Minibinder variants against an Adineta ricciae SH2 domain-containing protein

The starting design is an 89-residue, three-helix binder set against an SH2 domain-containing protein from Adineta ricciae, possibly just one domain of it. All structures and effects on binding here are computed estimates, and none has been measured.

Target: MALYVTQNERDSTQLTVNPWFVGTCSNRHDAGRILESCRTIENGNFLVRKSENSDTQYAITLWFDKQVTHVRINQVDGKQYQLEYNSNANLSVPVFPTIEGLIKFYTEHEMKLTGHCQGFVKLKFNPNLFKD

Starting binder: SKEKELKKLLKKIKKPIKIILKTIKKIKKKKEITLSDWATLRDNLFILRTRVLEMKDKFPNSKLLKKVRKARRAVRKLAYPLMDMANPD

A model of the two together, with the target as the first chain:
Amino acid sequence: MALYVTQNERDSTQLTVNPWFVGTCSNRHDAGRILESCRTIENGNFLVRKSENSDTQYAITLWFDKQVTHVRINQVDGKQYQLEYNSNANLSVPVFPTIEGLIKFYTEHEMKLTGHCQGFVKLKFNPNLFKD
Amino acid sequence: SKEKELKKLLKKIKKPIKIILKTIKKIKKKKEITLSDWATLRDNLFILRTRVLEMKDKFPNSKLLKKVRKARRAVRKLAYPLMDMANPD
């Protein structure tokens, strides 16, 4: 039995190959239920979902400081992505050609949280979010 | 009514179970798991988990909740070994 993803399919930019992406989720409360139900939850544990807002395509739902928080991913120039911050954040926000590259960057560099939850956190994938 | 809402939710739970089982059967028959198969299993396992968590939240006292959780564990046990073999790094 040949149980593997072909090289051509793995080289695609399809978001669905990423274990942290939930293409069928666009509801922030459903995403929050997943995080809240995880026994091994830690700061920075996250998933990526579709946004409820038609002006943004995706959102990060993550755990920080004992609660669920959400950060939208905006598409800029029709092909690039960056985190959404309020205009008053006074941040130089990096832009990425792919959501995968954006996520990888924020697993390696602190993401600033400016909304209801404030602080700094690196994204950290927890496969138990989906296995529980 | 709450009875109608629960019945609707049970339909939303049964659908991804059927899709997961159909997809597993397809993978085993062709002896190959494609990216599309992997994504179908992943997406429907998430739908299933989300709807079961919704049932737990909205209908915690339903006698059916235990059966639904058991059904989810069964399909998860079949699906994850196949997905882990495909390991899309």
């Amino acid at each position: 039995m040949a149980l593997y993803v072909t090289q051509n399919e793995r080289d695609s930019t399809q978001l669905t190959v990423n274990p942290w992406f939930v293409g069928t989720c666009s509801n922030r409360h459903d995403a929050g239920r997943i995080l809240e139900s995880c026994r091994t939850i830690e700061n920075g544990n996250f998933l990526v979902r579709k946004s409820e807002n038609s002006d943004t395509q995706y959102a990060i739902t993550l755990w920080f400081d004992k609660q669920v928080t959400h950060v939208r991913i905006n598409q800029v120039d029709g092909k690039q992505y960056q985190l959404e911050y309020n205009s008053n954040a006074n941040l130089s926000v990096p832009v990425f050609p792919t959501i995968e590259g954006l996520i990888k960057f924020y697993t390696e560099h602190e993401m600033k949280l400016t909304g209801h939850c404030q602080g700094f956190v690196k994204l950290k994938f927890n496969p138990n979010l989906f296995k529980d | 009514s709450k009875e109608k809402e629960l019945k609707k939710l049970l339909k939303k739970i049964k659908k991804p179970i059927k899709i997961i089982l159909k997809t597993i059967k397809k993978i085993k028959k062709k002896k190959e798991i494609t990216l599309s198969d992997w994504a179908t299993l992943r997406d429907n396992l998430f739908i299933l988990r989300t709807r079961v968590l919704e049932m737990k939240d909205k209908f915690p006292n339903s006698k059916l909740l235990k059966k639904v959780r058991k059904a989810r564990r069964a399909v998860r046990k079949l699906a994850y070994p196949l997905m882990d073999m495909a390991n899309p790094d």

Helix 2 forms the middle of the interface. Its F46 sits among target V22, C25, I34 and F130, while R49, T50 and L53 line the target helix bearing D30, R33, I34 and S37. The preceding loop pairs with the backbone of the target's N-terminus, and helix 3 reaches the target's C-terminal tail. Each variant is built on the current lead, initially this design.

1. R49→F/T50→Y/R76→Q is predicted to bind far worse than the starting design. The variant has no reliable placement on the target. R49 had hydrogen-bonded to target S37 and the L129 backbone, T50 had rested on target D30, and R76 had held the target's tail. Lost bonds or crowding by the new rings could be responsible.

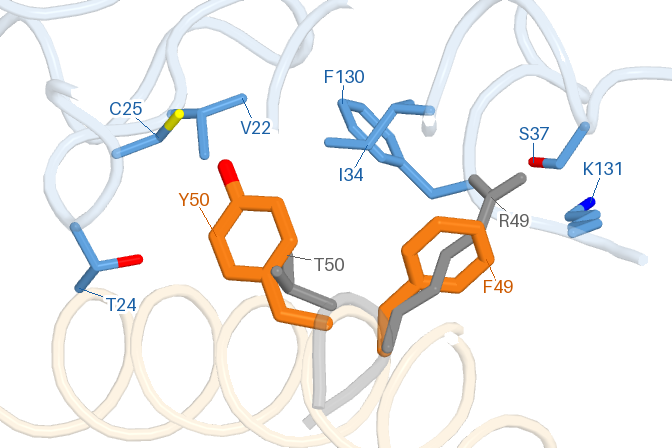
R49→F and T50→Y near target I34, S37 and F130, with old side chains gray, new ones orange and target residues blue. Here and below, any dashes link polar atoms that lie close in one sampled model; a bond that most other predictions lack is treated as absent in the text.

2. D43→L/F46→M/R49→G is set against the current lead, and its computed binding is inferior. The docking becomes uncertain. D43 had touched target T24, F46 had filled the hydrophobic patch, and R49 had reached target I34 and S37. Removing both a ring and a long side chain may hollow out the interface.

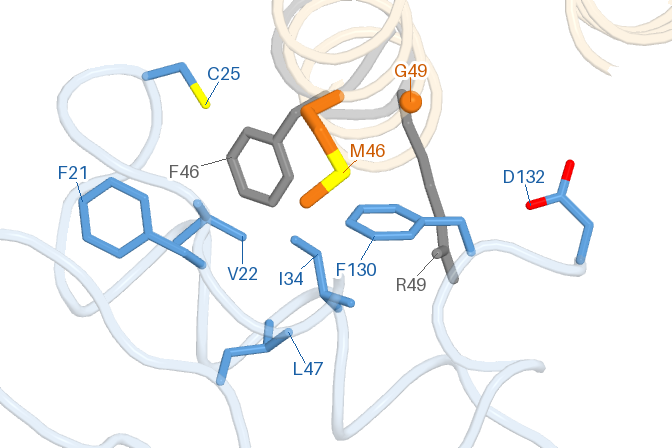
F46→M and R49→G with target V22, C25, I34 and F130.

3. T50→I/R72→H/D89→Q reads as a probable gain in predicted affinity. I50 keeps threonine's contact with target D30 and adds I34, plausibly extending the hydrophobic patch. H72 gives up a hydrogen bond to the target D132 backbone, while binder R49 and R76 gain salt bridges to that residue. Q89 makes no lasting contact. The shares cannot be separated, and all three swaps enter the lead.

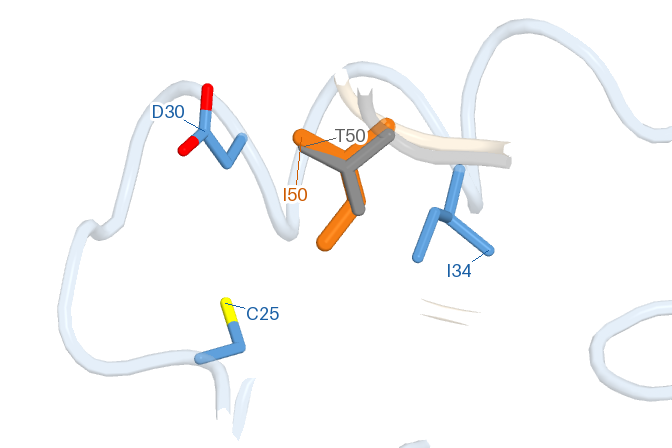
T50→I beside target C25, D30 and I34.

4. M85→K leaves the modelled interface plausibly as stable as before. Both side chains only graze target M1, and binder I33 loses contact with target L3. The position seems to contribute little in this arrangement, and the swap is not kept.

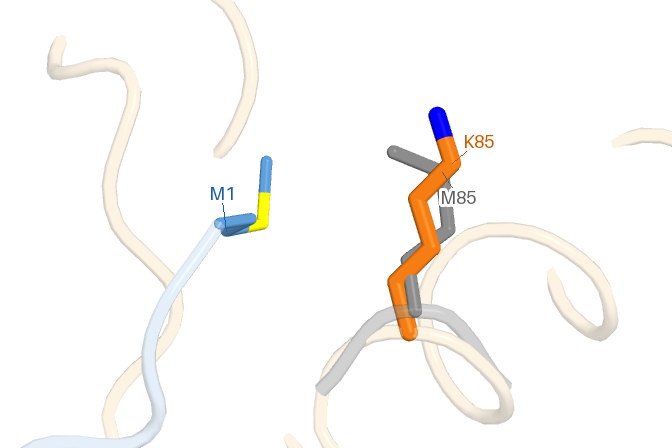
M85→K next to target M1.

5. K31→E is expected to bind about as well as the current lead. Lysine skims target M1, and glutamate skims M1, A2 and L3. Binder S36 gains a backbone hydrogen bond to target E9. Neither charge finds a firm partner, which may explain the indifference, and K31 stays.

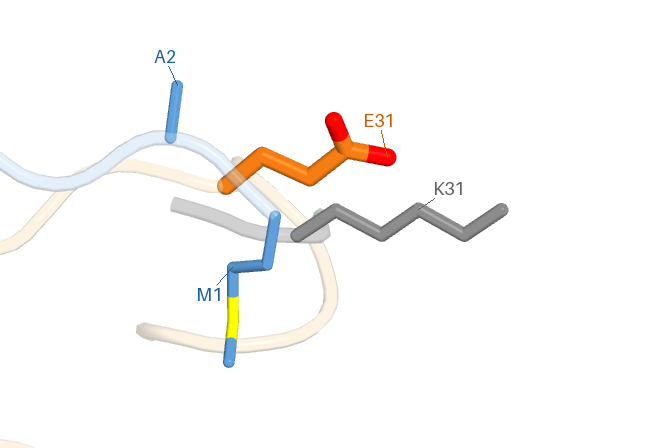
K31→E by target M1 and A2.

6. W38→Y/E54→D/R76→F comes out far better in the prediction. Y38 rests on target V17 as tryptophan did. Where E54 merely lay against target R33, the shorter D54 forms a salt bridge. F76 trades arginine's salt bridge with target D132 for contact with F130 and K131. A better-placed charge and added nonpolar burial could both help, and the trio becomes the new lead.

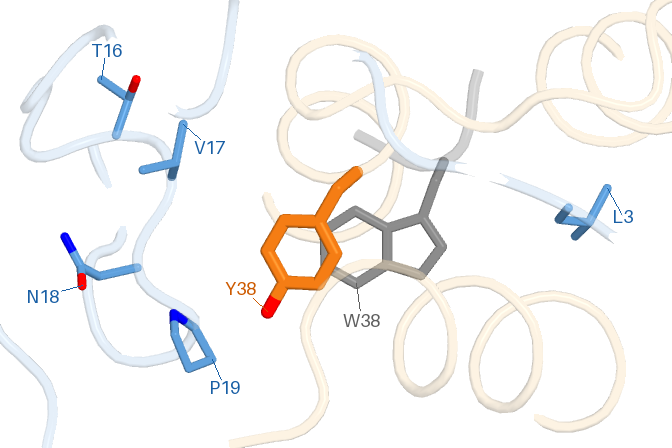
W38→Y with target T16, V17, N18 and P19.

7. L53→S gives far inferior computed binding to the current lead. Leucine had lain across target R33 and S37, and with serine the binder finds no dependable position. This single swap suggests that leucine's nonpolar bulk, covering the target helix and the aliphatic stem of R33, matters greatly.

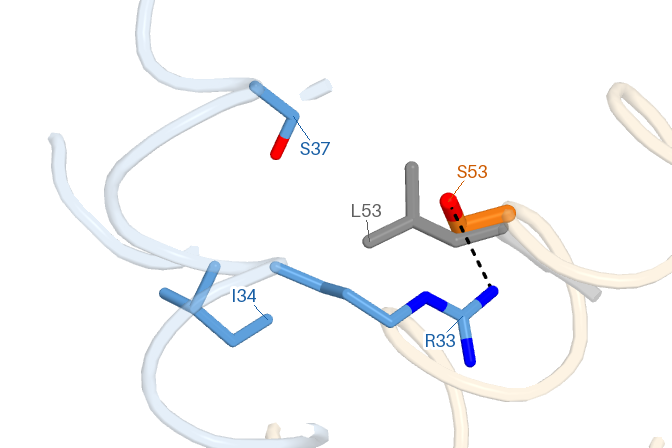
L53→S facing target R33, I34 and S37.

8. R49→I/Y80→D/A86→L probably makes no real difference to predicted affinity. I49 stays against target I34 and F130 but cannot make arginine's hydrogen bonds. D80 loses tyrosine's contact with target P127, while L86 settles onto target V5 and binder K31 pairs with the target Y4 backbone. Gains may offset losses, and the lead is unchanged.

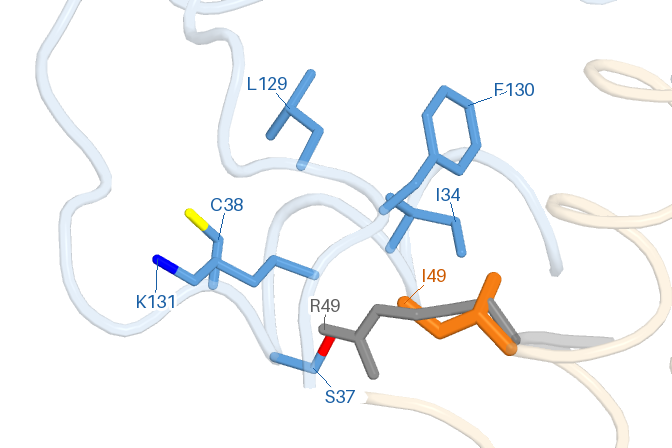
R49→I among target I34, S37, L129, F130 and K131.

9. K28→I/Y38→M/Q89→Y yields a modelled interface of much the same stability. I28 drops a faint contact with target M1, and M38 lets go of target V17. Y89 keeps glutamine's contact with target P19 and also touches and hydrogen-bonds to W20, perhaps compensating. None of these swaps is carried forward.

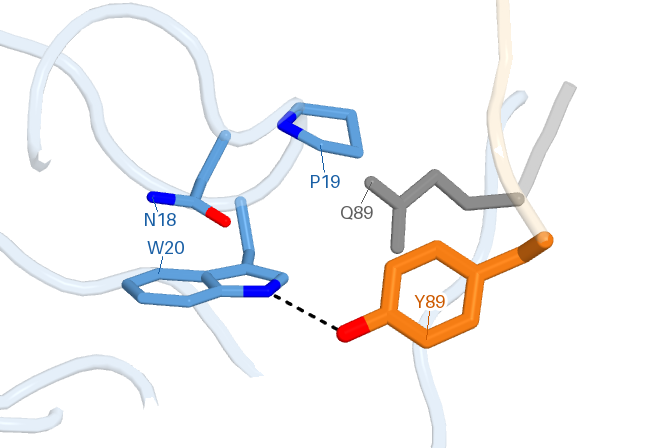
Q89→Y near target N18, P19 and W20.

10. Y38→W/L53→D/L82→I is expected to bind much less tightly than the current lead. No trustworthy complex emerges. Y38 had contacted target V17, and L82 had only brushed target L3. Since earlier leads docked with W38, suspicion falls on losing L53, even though aspartate might seem a natural partner for target R33.

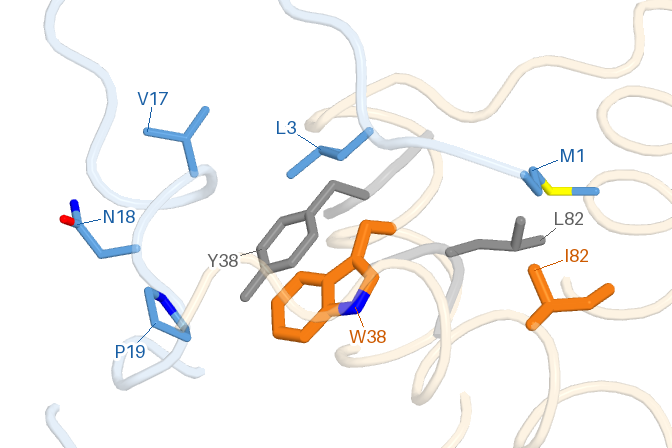
Y38→W and L82→I with target M1, L3, V17 and P19.

11. E32→F/L53→P/R73→A is predicted to be far worse. F32 lies against target Y4 as glutamate did. P53 retains only a trace of contact with target R33, and A73 forfeits a salt bridge to target D132. Binder F46 also parts from target F130. Proline may distort helix 2, although its effect is not isolated.

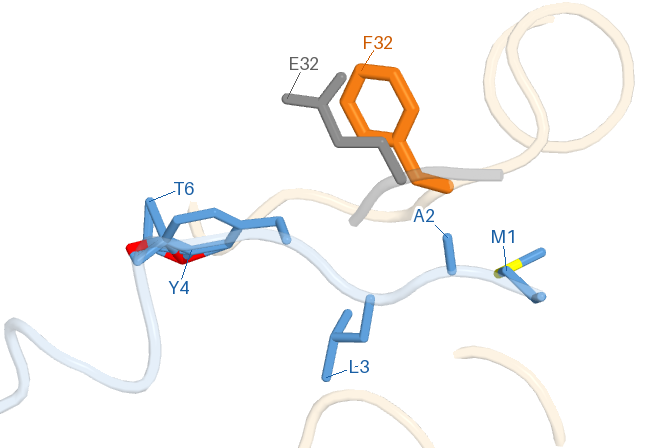
E32→F alongside target A2, L3 and Y4.

12. F76→P proves inferior to the current lead in computed binding. The ring had covered target F130 and K131, whereas proline scarcely reaches K131. Binder Y80 also slips off target P127. The likely causes are lost nonpolar surface and proline's poor fit within helix 3.

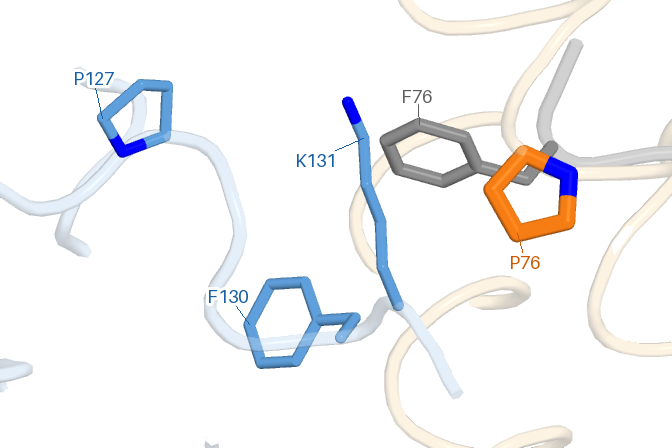
F76→P opposite target P127, F130 and K131.

13. M85→K, tried on the present background, probably raises predicted affinity. Methionine had leaned on target L3, and lysine lies along M1 instead. Binder I27 and I33 also close on target M1, and I33 gains a backbone hydrogen bond with target A2. The same swap was neutral in variant 4, so the benefit seems to depend on how the surroundings seat the target's N-terminus. K85 joins the lead.

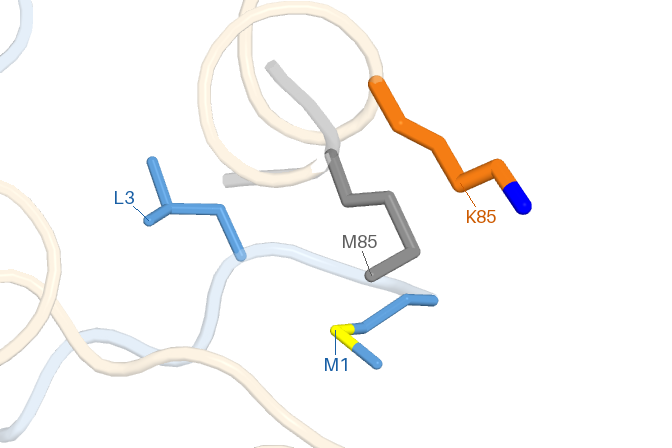
M85→K with target M1 and L3.

14. L53→E/Y80→R/K85→L makes the modelled interface much less stable. E53 leaves target R33, R80 leaves target P127, and L85 exchanges target M1 for a glancing touch on L3. The binder shifts, pulling its Y38 off target V17 and N18. Again an acid fails to stand in for L53, though the other swaps may contribute.

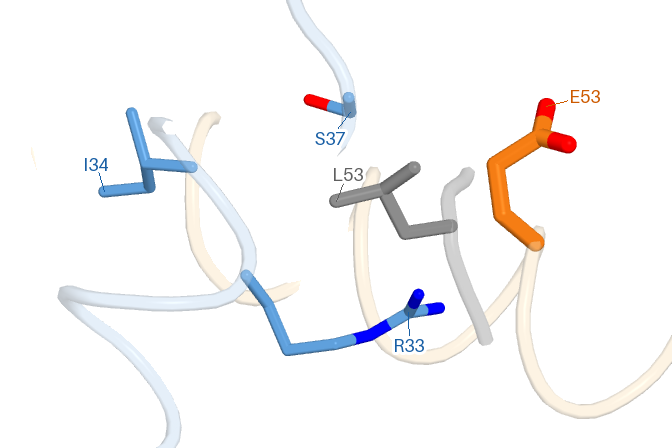
L53→E near target R33, I34 and S37.

15. K31→W/I33→M/K56→H should bind about as well as the current lead, going by the prediction. W31 makes fuller contact than lysine, covering target M1 and L3. M33 loses isoleucine's backbone pairing with target A2 and Y4 and only skirts that segment. Position 56 stays clear of the target. The changes may cancel, and the lead stands.

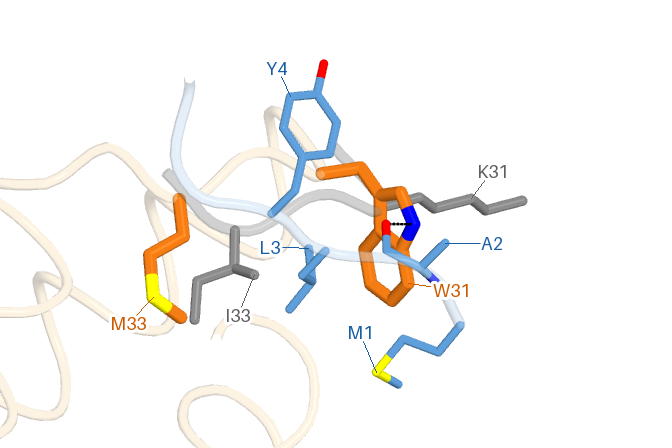
I33→M and K31→W along target M1, A2, L3 and Y4.

16. E32→I/L53→K/F76→V is far worse in the prediction. I32 preserves contact with target Y4, but K53 hardly meets target R33 and V76 falls short of target F130 and K131. The binder moves, and its L35 leaves target E9 and T13. Losing both L53 and F76 fits their single-swap results, and lysine may also be repelled by target R33.

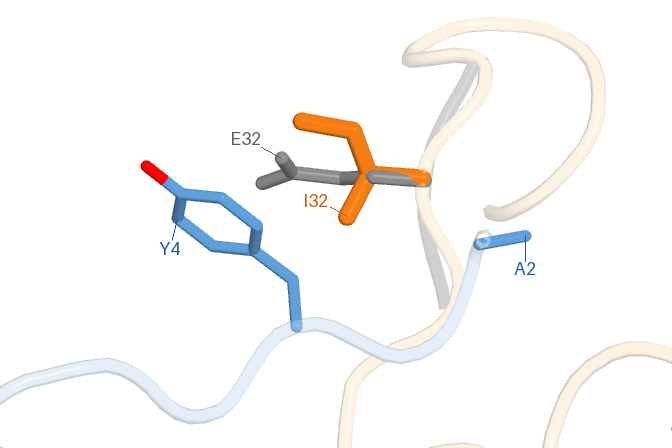
E32→I by target A2 and Y4, with the old binder overlaid on the new pose.

17. Y38→L/R42→K/L53→F shows far inferior computed binding to the current lead. L38 touches target T16 and V17 but loses tyrosine's hydrogen bond to the V17 backbone. K42 keeps arginine's backbone bonds to target T16, N18 and F21 without resting on P19 or F21. F53 spreads over target R33, I34 and S37, while binder F46 loses target F130. The larger ring might displace helix 2, but the contacts do not settle the cause.

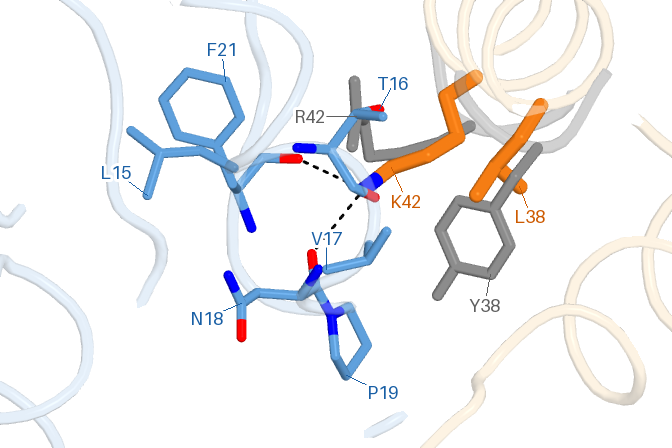
R42→K and Y38→L with target T16, V17, N18, P19 and F21.

18. I27→V/R49→I/Q89→F probably leaves predicted affinity where it was. V27 still meets target M1. I49 keeps target I34 but sheds arginine's hydrogen bonds, while F89 extends from target P19 to W20 and F125. As in variant 8, new nonpolar contact may make up for losing R49. The swaps are not adopted.

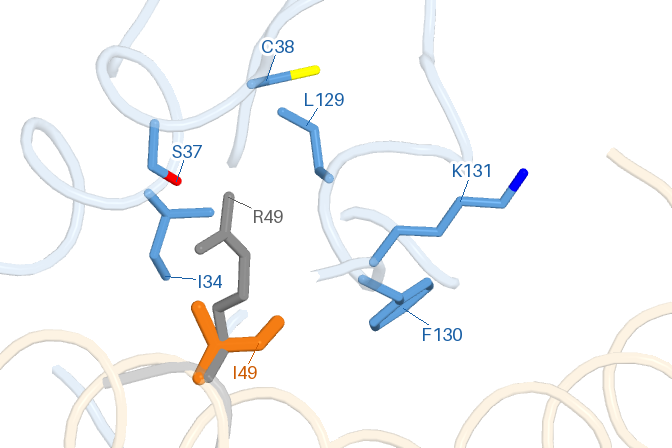
R49→I beside target I34, S37, L129, F130 and K131.

19. L35→D/R42→I/V52→L gives a modelled interface about as stable as before. D35 hydrogen-bonds to target Q14 and keeps V17, but loses leucine's other contacts and backbone pairing with target Y4. I42 trades arginine's backbone bonds for nonpolar contact with target P19 and V22, and L52 reaches target D132 more fully than valine. The contacts do not clearly explain why so much change costs nothing, and the lead stays.

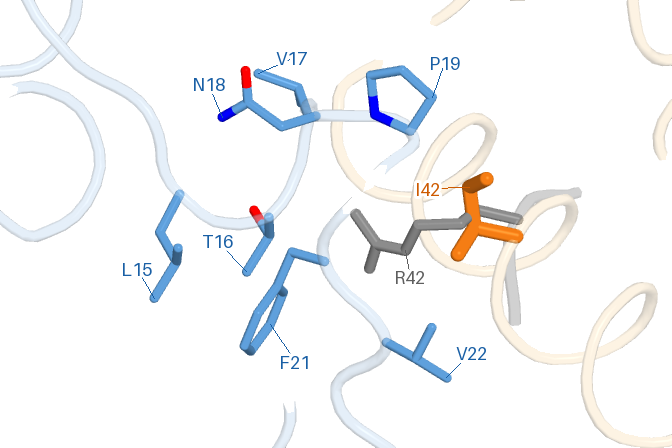
R42→I near target T16, N18, P19, F21 and V22.

The best design overall is variant 13, which carries W38→Y/T50→I/E54→D/R72→H/R76→F/M85→K/D89→Q. It has a confidently modelled interface and is predicted to bind far better than the start.

Final binder: SKEKELKKLLKKIKKPIKIILKTIKKIKKKKEITLSDYATLRDNLFILRIRVLDMKDKFPNSKLLKKVRKAHRAVFKLAYPLMDKANPQ

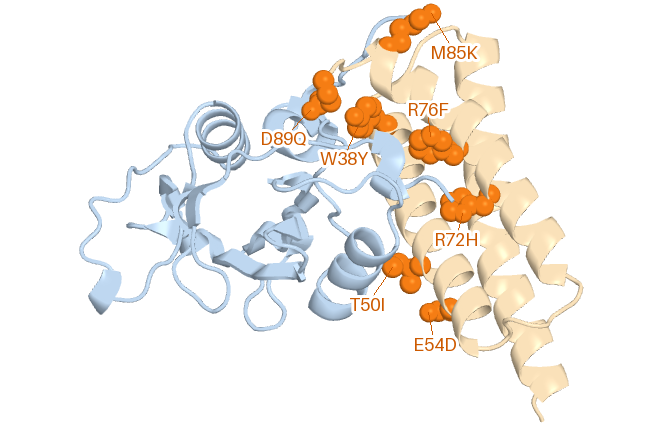
The whole final complex, with the target pale blue, the binder pale orange and side chains that differ from the start as orange spheres.

The predictions favor a nonpolar center on helix 2, with F46 against target V22, C25, I34 and F130, I50 against target I34, and above all L53 against target R33. Every variant replacing L53 fares far worse, though only serine is tested alone. Acids at binder positions 54 and 57 are placed to pair with target R33. On helix 3, the models favor an aromatic F76 over target F130 and K131, with R69 and R73 meeting target D132. K85 helps in the later background, alongside I33 pairing with the target's N-terminal backbone.

Binder Y38, R42 and R49 supply hydrogen bonds, but each can be exchanged for a nonpolar residue without predicted loss in some combinations, and position 31 is permissive. The predictions argue against small, charged or aromatic replacements for L53, against proline in the contacting helices, and against stripping bulk from positions 46 and 49 together.